# Substitutions in a minibinder against a RelE/StbE family toxin

The target is a type II toxin-antitoxin system mRNA interferase toxin of the RelE/StbE family, from Paracoccaceae.

Target sequence: MPSARPDWTDEARQDLAAIIAYIAADNPAAADAFLDRIIDRTDSLPHHPHAFRKGRLPGTREMVLHPHYILVYAPRADGILILRLLHSARNWP

Starting binder: MDIIKEIVKNIIRALKKLLKELKKEAENGLKDPEKFKNLEIQFRTVLRFMMAFFPDYVDDELVKKLKKQLKEIEKMQ

Computed backbone of the complex, before any changes:
């Protein structure tokens, strides 16, 4: 039950790749730390699937990641599905 | 479908480019050890990212080859 790792859509993995590349271009150590944080926070998500705010899309939730990233996910009967990883939510619909 | 394969292809190209740069620095006697260190971190971060998030698109033989090449470069110091 708590051991199920989240699944990532192809689009979410593409989002993460772009962000890792963006950070690593200037600061490889910061990119490494961000990757650690993503893995840690998403691994904890099955333990608290409804802990974060309801997302704009029905059936989704949003987890704020430091500093300006939002992870959009859906709790499901078979675990967690990560849909998008988006920069800054200030003007996010 | 082809977008993920293109992303992985680009990641592999970046890893190979980082190995070339690391080898160049090691062959030049580590004139810039801070640059070598930063390139090592970048290579290890990008490799770890690829393995964690694209496991179905990269075979074990490629990963072993990339890791072996890094080990050989590190031995040049």
């Amino acid at each position: 039950m708590p051991s199920a790792r989240p699944d990532w859509t192809d689009e979410a993995r593409q989002d993460l790749a772009a962000i890792i590349a963006y950070i690593a271009a200037d600061n490889p150590a910061a990119a490494d730390a961000f990757l650690d944080r993503i893995i840690d926070r998403t691994d904890s998500l099955p333990h608290h699937p409804h802990a974060f705010r309801k997302g704009r899309l029905p059936g989704t939730r949003e987890m704020v990641l430091h500093p300006h990233y939002i992870l959009v996910y859906a709790p499901r009967a078979d675990g967690i599905l990560i849909l998008r990883l988006l920069h800054s939510a200030r003007n996010w619909p | 479908m082809d977008i993920i394969k293109e992303i992985v292809k680009n990641i592999i190209r970046a890893l190979k480019k980082l190995l070339k740069e690391l080898k160049k620095e090691a062959e030049n006697g580590l004139k810039d050890p801070e640059k070598f260190k930063n390139l090592e971190i970048q290579f290890r971060t990008v490799l770890r990212f690829m393995m964690a998030f694209f496991p179905d698109y990269v075979d074990d033989e490629l990963v072993k080859k990339l890791k072996k090449q890094l080990k050989e470069i590190e031995k040049m110091q």

Every structure and binding outcome described here was computed, and none was measured.

## The middle and end of helix 2

The first variant, Thr45Val, increased predicted affinity. In the binder's second helix, Thr45 had rested against the target's Ala31 and Asp32 and hydrogen-bonded to Asp32. Valine, similar in shape but with a methyl in place of the hydroxyl, kept both neighbors and gave up the bond. Nonpolar contact was apparently worth more here, and this variant became the current lead.

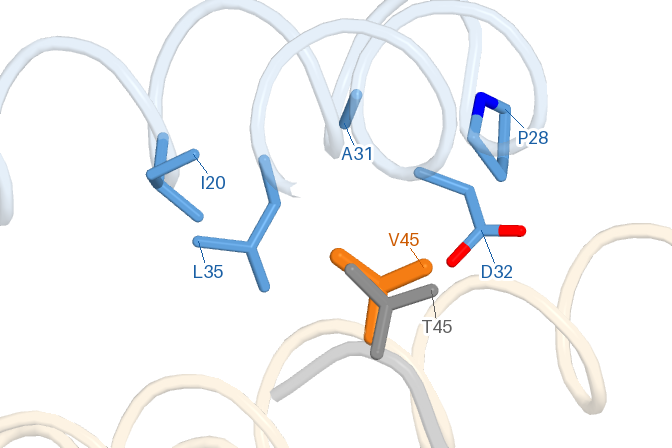
Thr45Val near target Ala31 and Asp32, with the old side chain in gray, the new one in orange and target residues in blue. Dashes in these pictures mark polar contacts in a single prediction; only those that persist from model to model count as bonds in the text.

With Phe54Ala, computed binding went down sharply. The binder's Phe54, at the end of helix 2, had leaned against the target's Arg13, whereas the alanine variant could not be placed reliably on the target. Arginine's long stem offers a surface for nonpolar contact, and a methyl group was probably too short to cover it.

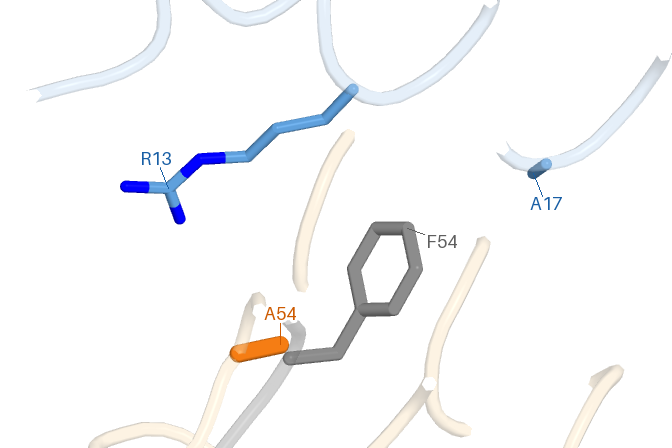
Phe54Ala beside target Arg13 and Ala17.

Phe49Tyr came out far behind in the prediction. The binder's Phe49 had sat among the target's Leu16, Ala17, Ile20 and Leu35, and with tyrosine no dependable arrangement of the complex emerged. The added hydroxyl needs both room and a hydrogen-bonding partner, and this hydrophobic patch likely offered it too little of either.

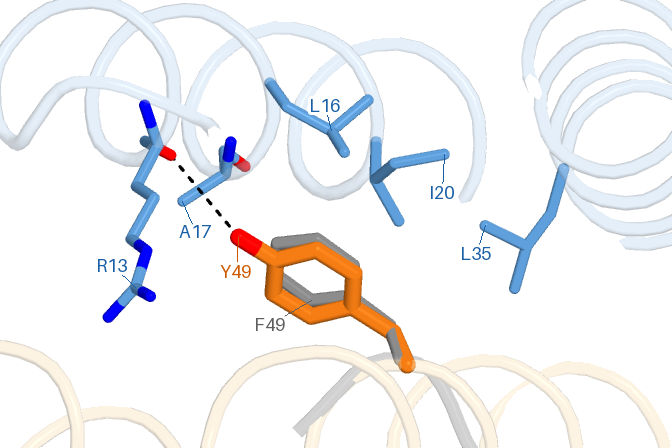
Phe49Tyr among target Leu16, Ala17, Ile20 and Leu35.

## Helix 1 opposite the target's Asp10

Ile4Glu was expected to reduce affinity greatly. Ile4, in the binder's first helix, had touched the target's Asp10. Glutamate kept that contact and formed a salt bridge with target Arg13, but it also put a negative charge close to Asp10. Elsewhere, binder Asn38 reached target Pro28 while binder Phe49 lost target Ile20. Repulsion and the shifted fit may together have outweighed the salt bridge.

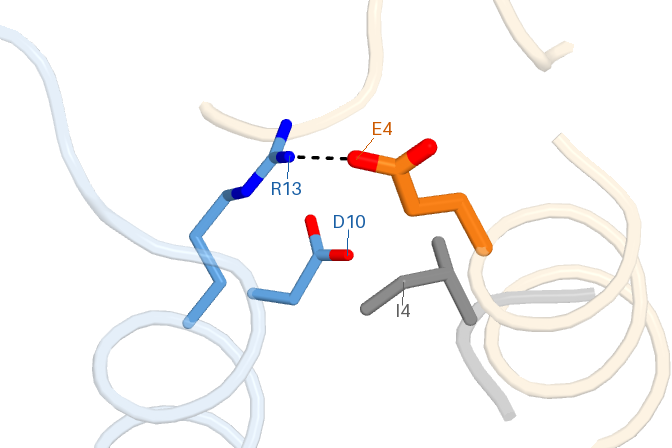
Ile4Glu next to target Asp10 and Arg13.

Ile4Leu, at the same position, raised predicted affinity. Where isoleucine had met only the target's Asp10, leucine lay against both Asp10 and Arg13. Leucine branches one carbon farther from the backbone, which plausibly let it span the two side chains without adding a charge. It joined Val45 in the current lead.

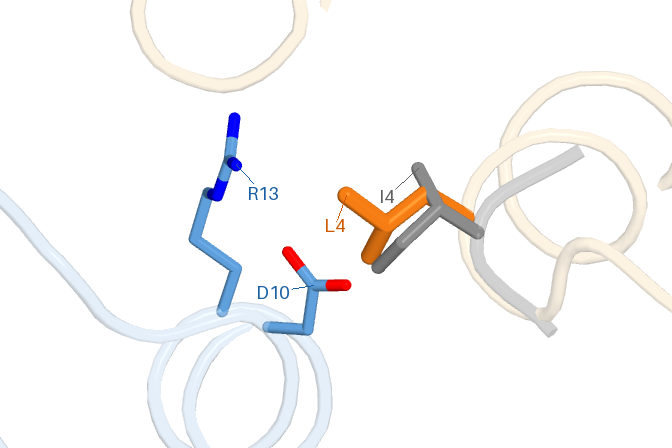
Ile4Leu next to target Asp10 and Arg13.

## The helix 2 face and its surroundings

Computed binding went up with Phe54Leu. Both the old and the new binder side chain rested against the target's Arg13, so the contacts alone do not explain the gain. Taken with the alanine result, it suggests that the site needed some nonpolar bulk but suited a flexible aliphatic group better than a ring. The current lead now carried Ile4Leu + Thr45Val + Phe54Leu.

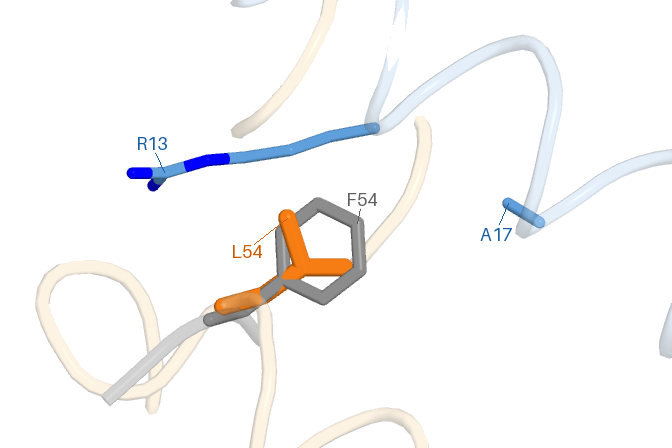
Phe54Leu beside target Arg13 and Ala17.

Val45Ala caused a large decrease in predicted affinity. The binder's valine had filled the space against target Ala31 and Asp32, and with alanine the model could not settle on how the proteins met. Threonine and valine had both supported a complex, so their branched shape probably supplied packing that alanine could not.

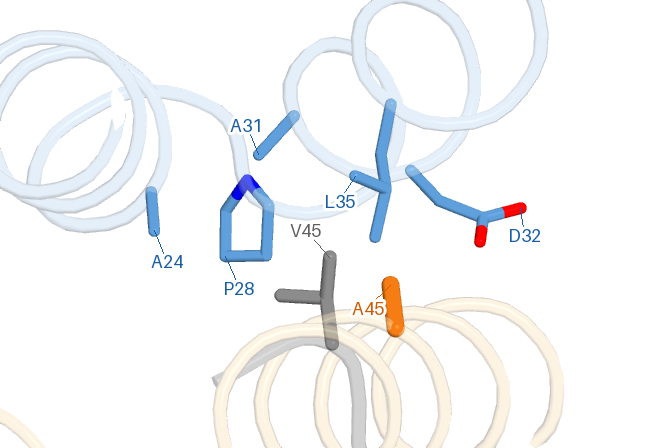
Val45Ala near target Ala31, Asp32 and Leu35.

Ile3Leu left computed binding about where it was. In helix 1 of the binder, Ile3 had touched the target's Gln14, and leucine reached Asp10 as well. The extra contact brought no evident benefit, perhaps because it lay at the rim of the interface. Ile3 stayed in the current lead.

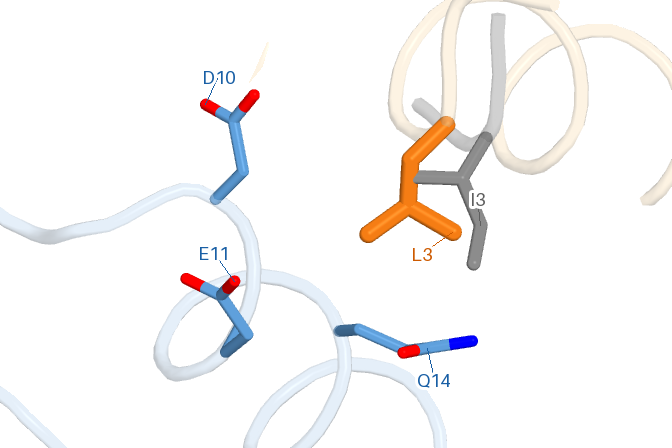
Ile3Leu near target Asp10, Glu11 and Gln14.

Gln42Asp fell well behind the current lead in the prediction. Gln42, in the binder's helix 2, had contacted target Ala24 and Pro28. The shorter aspartate retained only Pro28, and binder Phe49 again lost target Ile20. One likely cost was holding a charged group against nonpolar residues that could not replace the water around it.

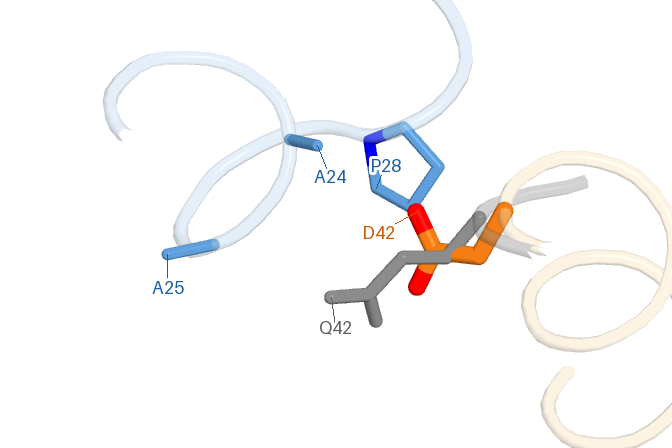
Gln42Asp near target Ala24, Ala25 and Pro28.

Gln69Lys made no appreciable difference to predicted affinity. This position lies in the binder's third helix, and neither glutamine nor lysine kept up any contact with the target. The added positive charge presumably had no partner within reach, and it was not carried forward.

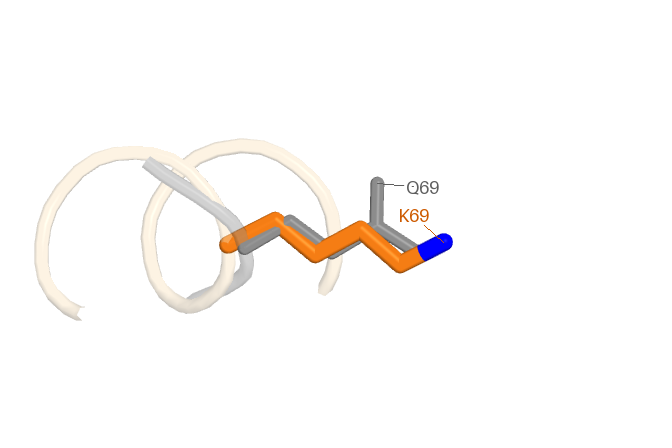
Gln69Lys, with no target residue near enough to be drawn.

Gln42Leu came out level in the prediction, so glutamine stayed. Like aspartate, leucine kept target Pro28 but lost Ala24, and binder Phe49 lost target Ile20. The same losses thus accompanied very different outcomes and cannot by themselves explain the aspartate result. Charge is the more likely cause, although leucine's hydrophobicity may also have made up for the missing contacts.

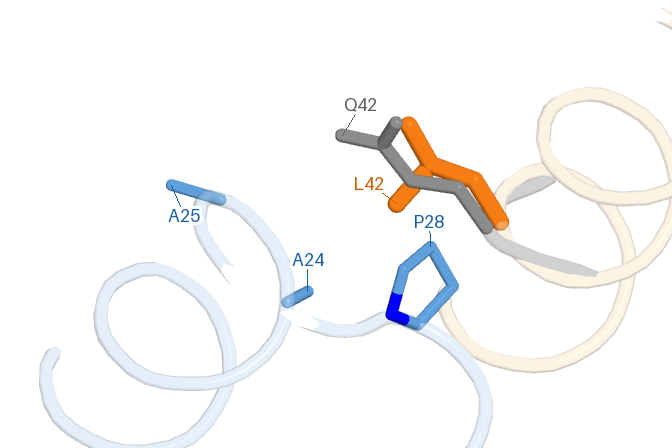
Gln42Leu near target Ala24, Ala25 and Pro28.

For Arg48Tyr, predicted affinity decreased steeply. Arg48, in the binder's helix 2, had formed salt bridges with target Asp32 and Asp36, hydrogen-bonded to the backbone of Asp32 and lain along Leu35. The tyrosine variant gave no trustworthy model of the complex. A neutral, rigid ring cannot pair with acidic residues as arginine does, which probably accounts for the drop.

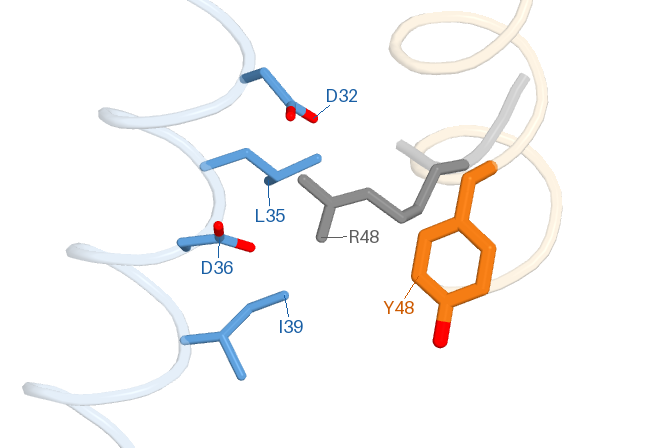
Arg48Tyr near target Asp32, Leu35 and Asp36, with the variant superimposed on the earlier design's pose.

Leu54Pro sent computed binding far down. The binder's leucine had covered part of target Arg13, while with proline the binder's position became uncertain. Proline has little reach and lacks the backbone amide hydrogen used in a helix. It may have both uncovered Arg13 and distorted the neighboring binder Phe53, which in the starting design touched target Trp8, Leu16, Leu35 and Ile39.

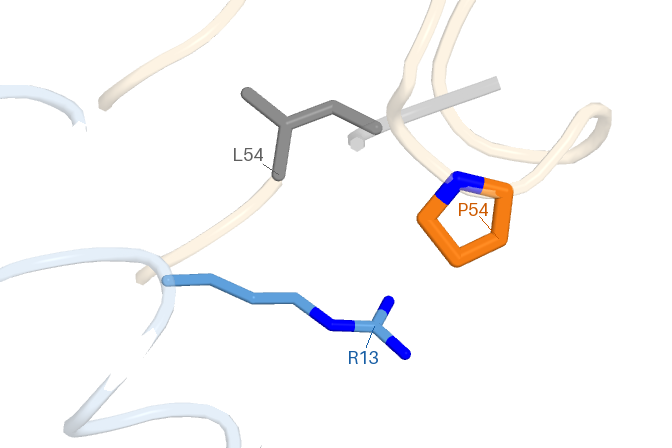
Leu54Pro beside target Arg13, with the variant superimposed on the earlier design's pose.

## The N-terminal end of the binder

Predicted affinity held steady with Ile3Val. Valine is one carbon smaller than isoleucine, yet it still touched the target's Gln14. That extra carbon seemed to contribute little, and the current lead was unchanged.

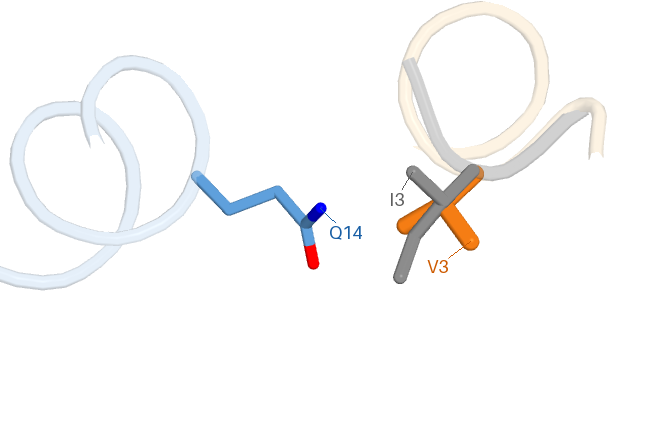
Ile3Val beside target Gln14.

Leu4Phe was expected to reduce affinity by a wide margin. The binder's leucine had fitted against target Asp10 and Arg13, but the phenylalanine variant found no convincing placement. Hydrophobicity alone was evidently not enough, and the broad, stiff ring may have been too bulky for the space.

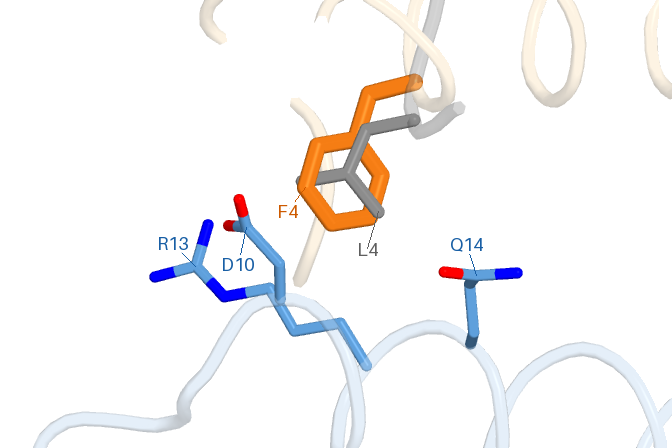
Leu4Phe near target Asp10, Arg13 and Gln14.

With Ile3Asn, computed binding was essentially unchanged. Asparagine kept isoleucine's contact with target Gln14 and added a hydrogen bond to it, while binder Val45 gained a contact with target Leu35. An exposed hydrogen bond often just replaces one with water, which may be why nothing was gained. Isoleucine was retained.

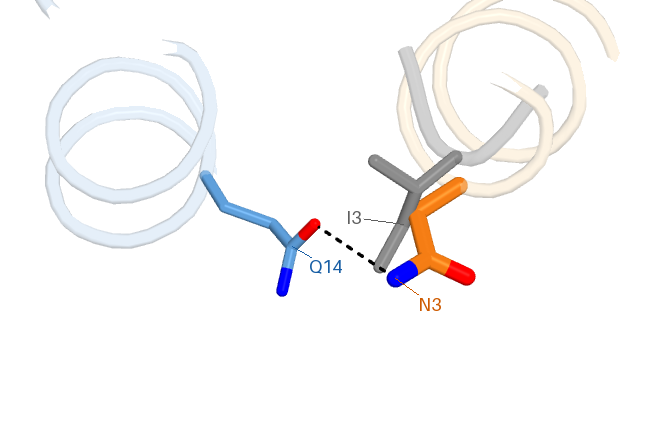
Ile3Asn beside target Gln14.

Leu4Lys came out a long way behind in the prediction. Lysine made a salt bridge with target Asp10 and, like leucine, touched Arg13. However, binder Leu54 lost its contact with Arg13, and binder Phe49 lost target Ile20. Both charges had now fared badly here despite forming salt bridges, possibly because either one sits near a like charge when Asp10 and Arg13 are so close together.

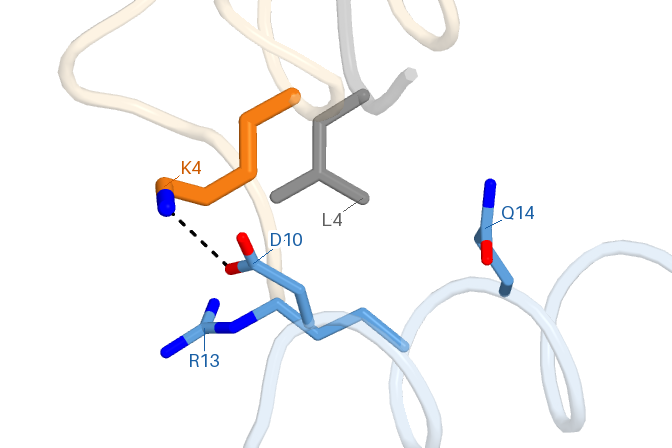
Leu4Lys near target Asp10, Arg13 and Gln14.

Met1Val neither raised nor lowered predicted affinity to any clear degree. The binder's first residue lies just ahead of helix 1 and had no lasting contact with the target as either methionine or valine. The substitution was not kept.

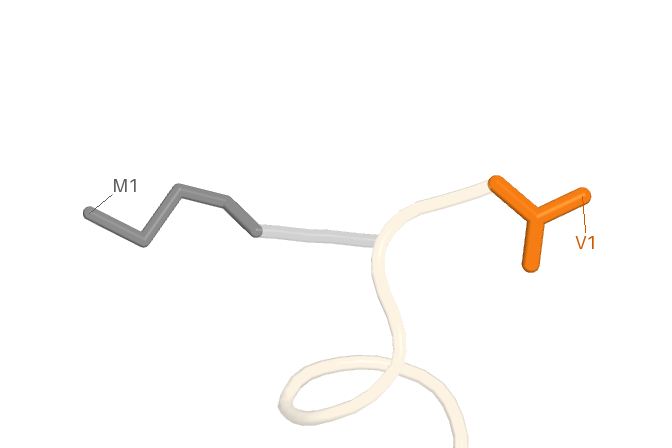
Met1Val, with the old binder superimposed on the new pose and no target residue near enough to be drawn.

## What the target wants from a binder

The best design overall was Ile4Leu + Thr45Val + Phe54Leu. It came out far ahead of the starting binder in the prediction, and its interface was modelled with confidence.

Final binder: MDILKEIVKNIIRALKKLLKELKKEAENGLKDPEKFKNLEIQFRVVLRFMMAFLPDYVDDELVKKLKKQLKEIEKMQ

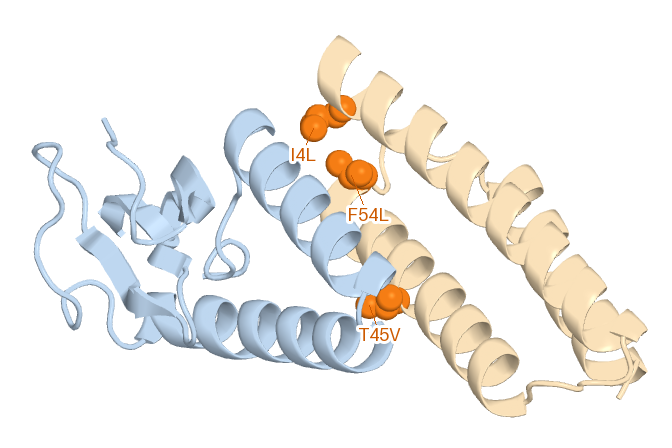
The final complex, with the target in pale blue, the binder in pale orange and the side chains that differ from the start as orange spheres.

The predictions favored a largely nonpolar helix 2 face with one well-placed positive charge. Binder Phe49 and Phe53 covered the hydrophobic patch around target Leu16 and Leu35, while Arg48 paired with target Asp32 and Asp36. Phe53 also made a backbone hydrogen bond to target Arg13, and binder Ile7 and Ile41 touched target Gln14 and Pro28, respectively, but these three binder residues were never varied.

Around that center, the predictions favored aliphatic side chains of the right size: valine at binder position 45 against target Ala31 and Asp32, and leucine at positions 4 and 54 against target Arg13. Position 42 accepted neutral glutamine or leucine, position 3 tolerated every residue tried, and the substitutions at 1 and 69 made no clear difference.

The predictions argued against either charge or an aromatic ring at position 4, aspartate at 42, alanine at 45 or 54, proline at 54, and tyrosine at 48 or 49. At the positions tested, a close nonpolar fit did more for computed binding than a new salt bridge or hydrogen bond.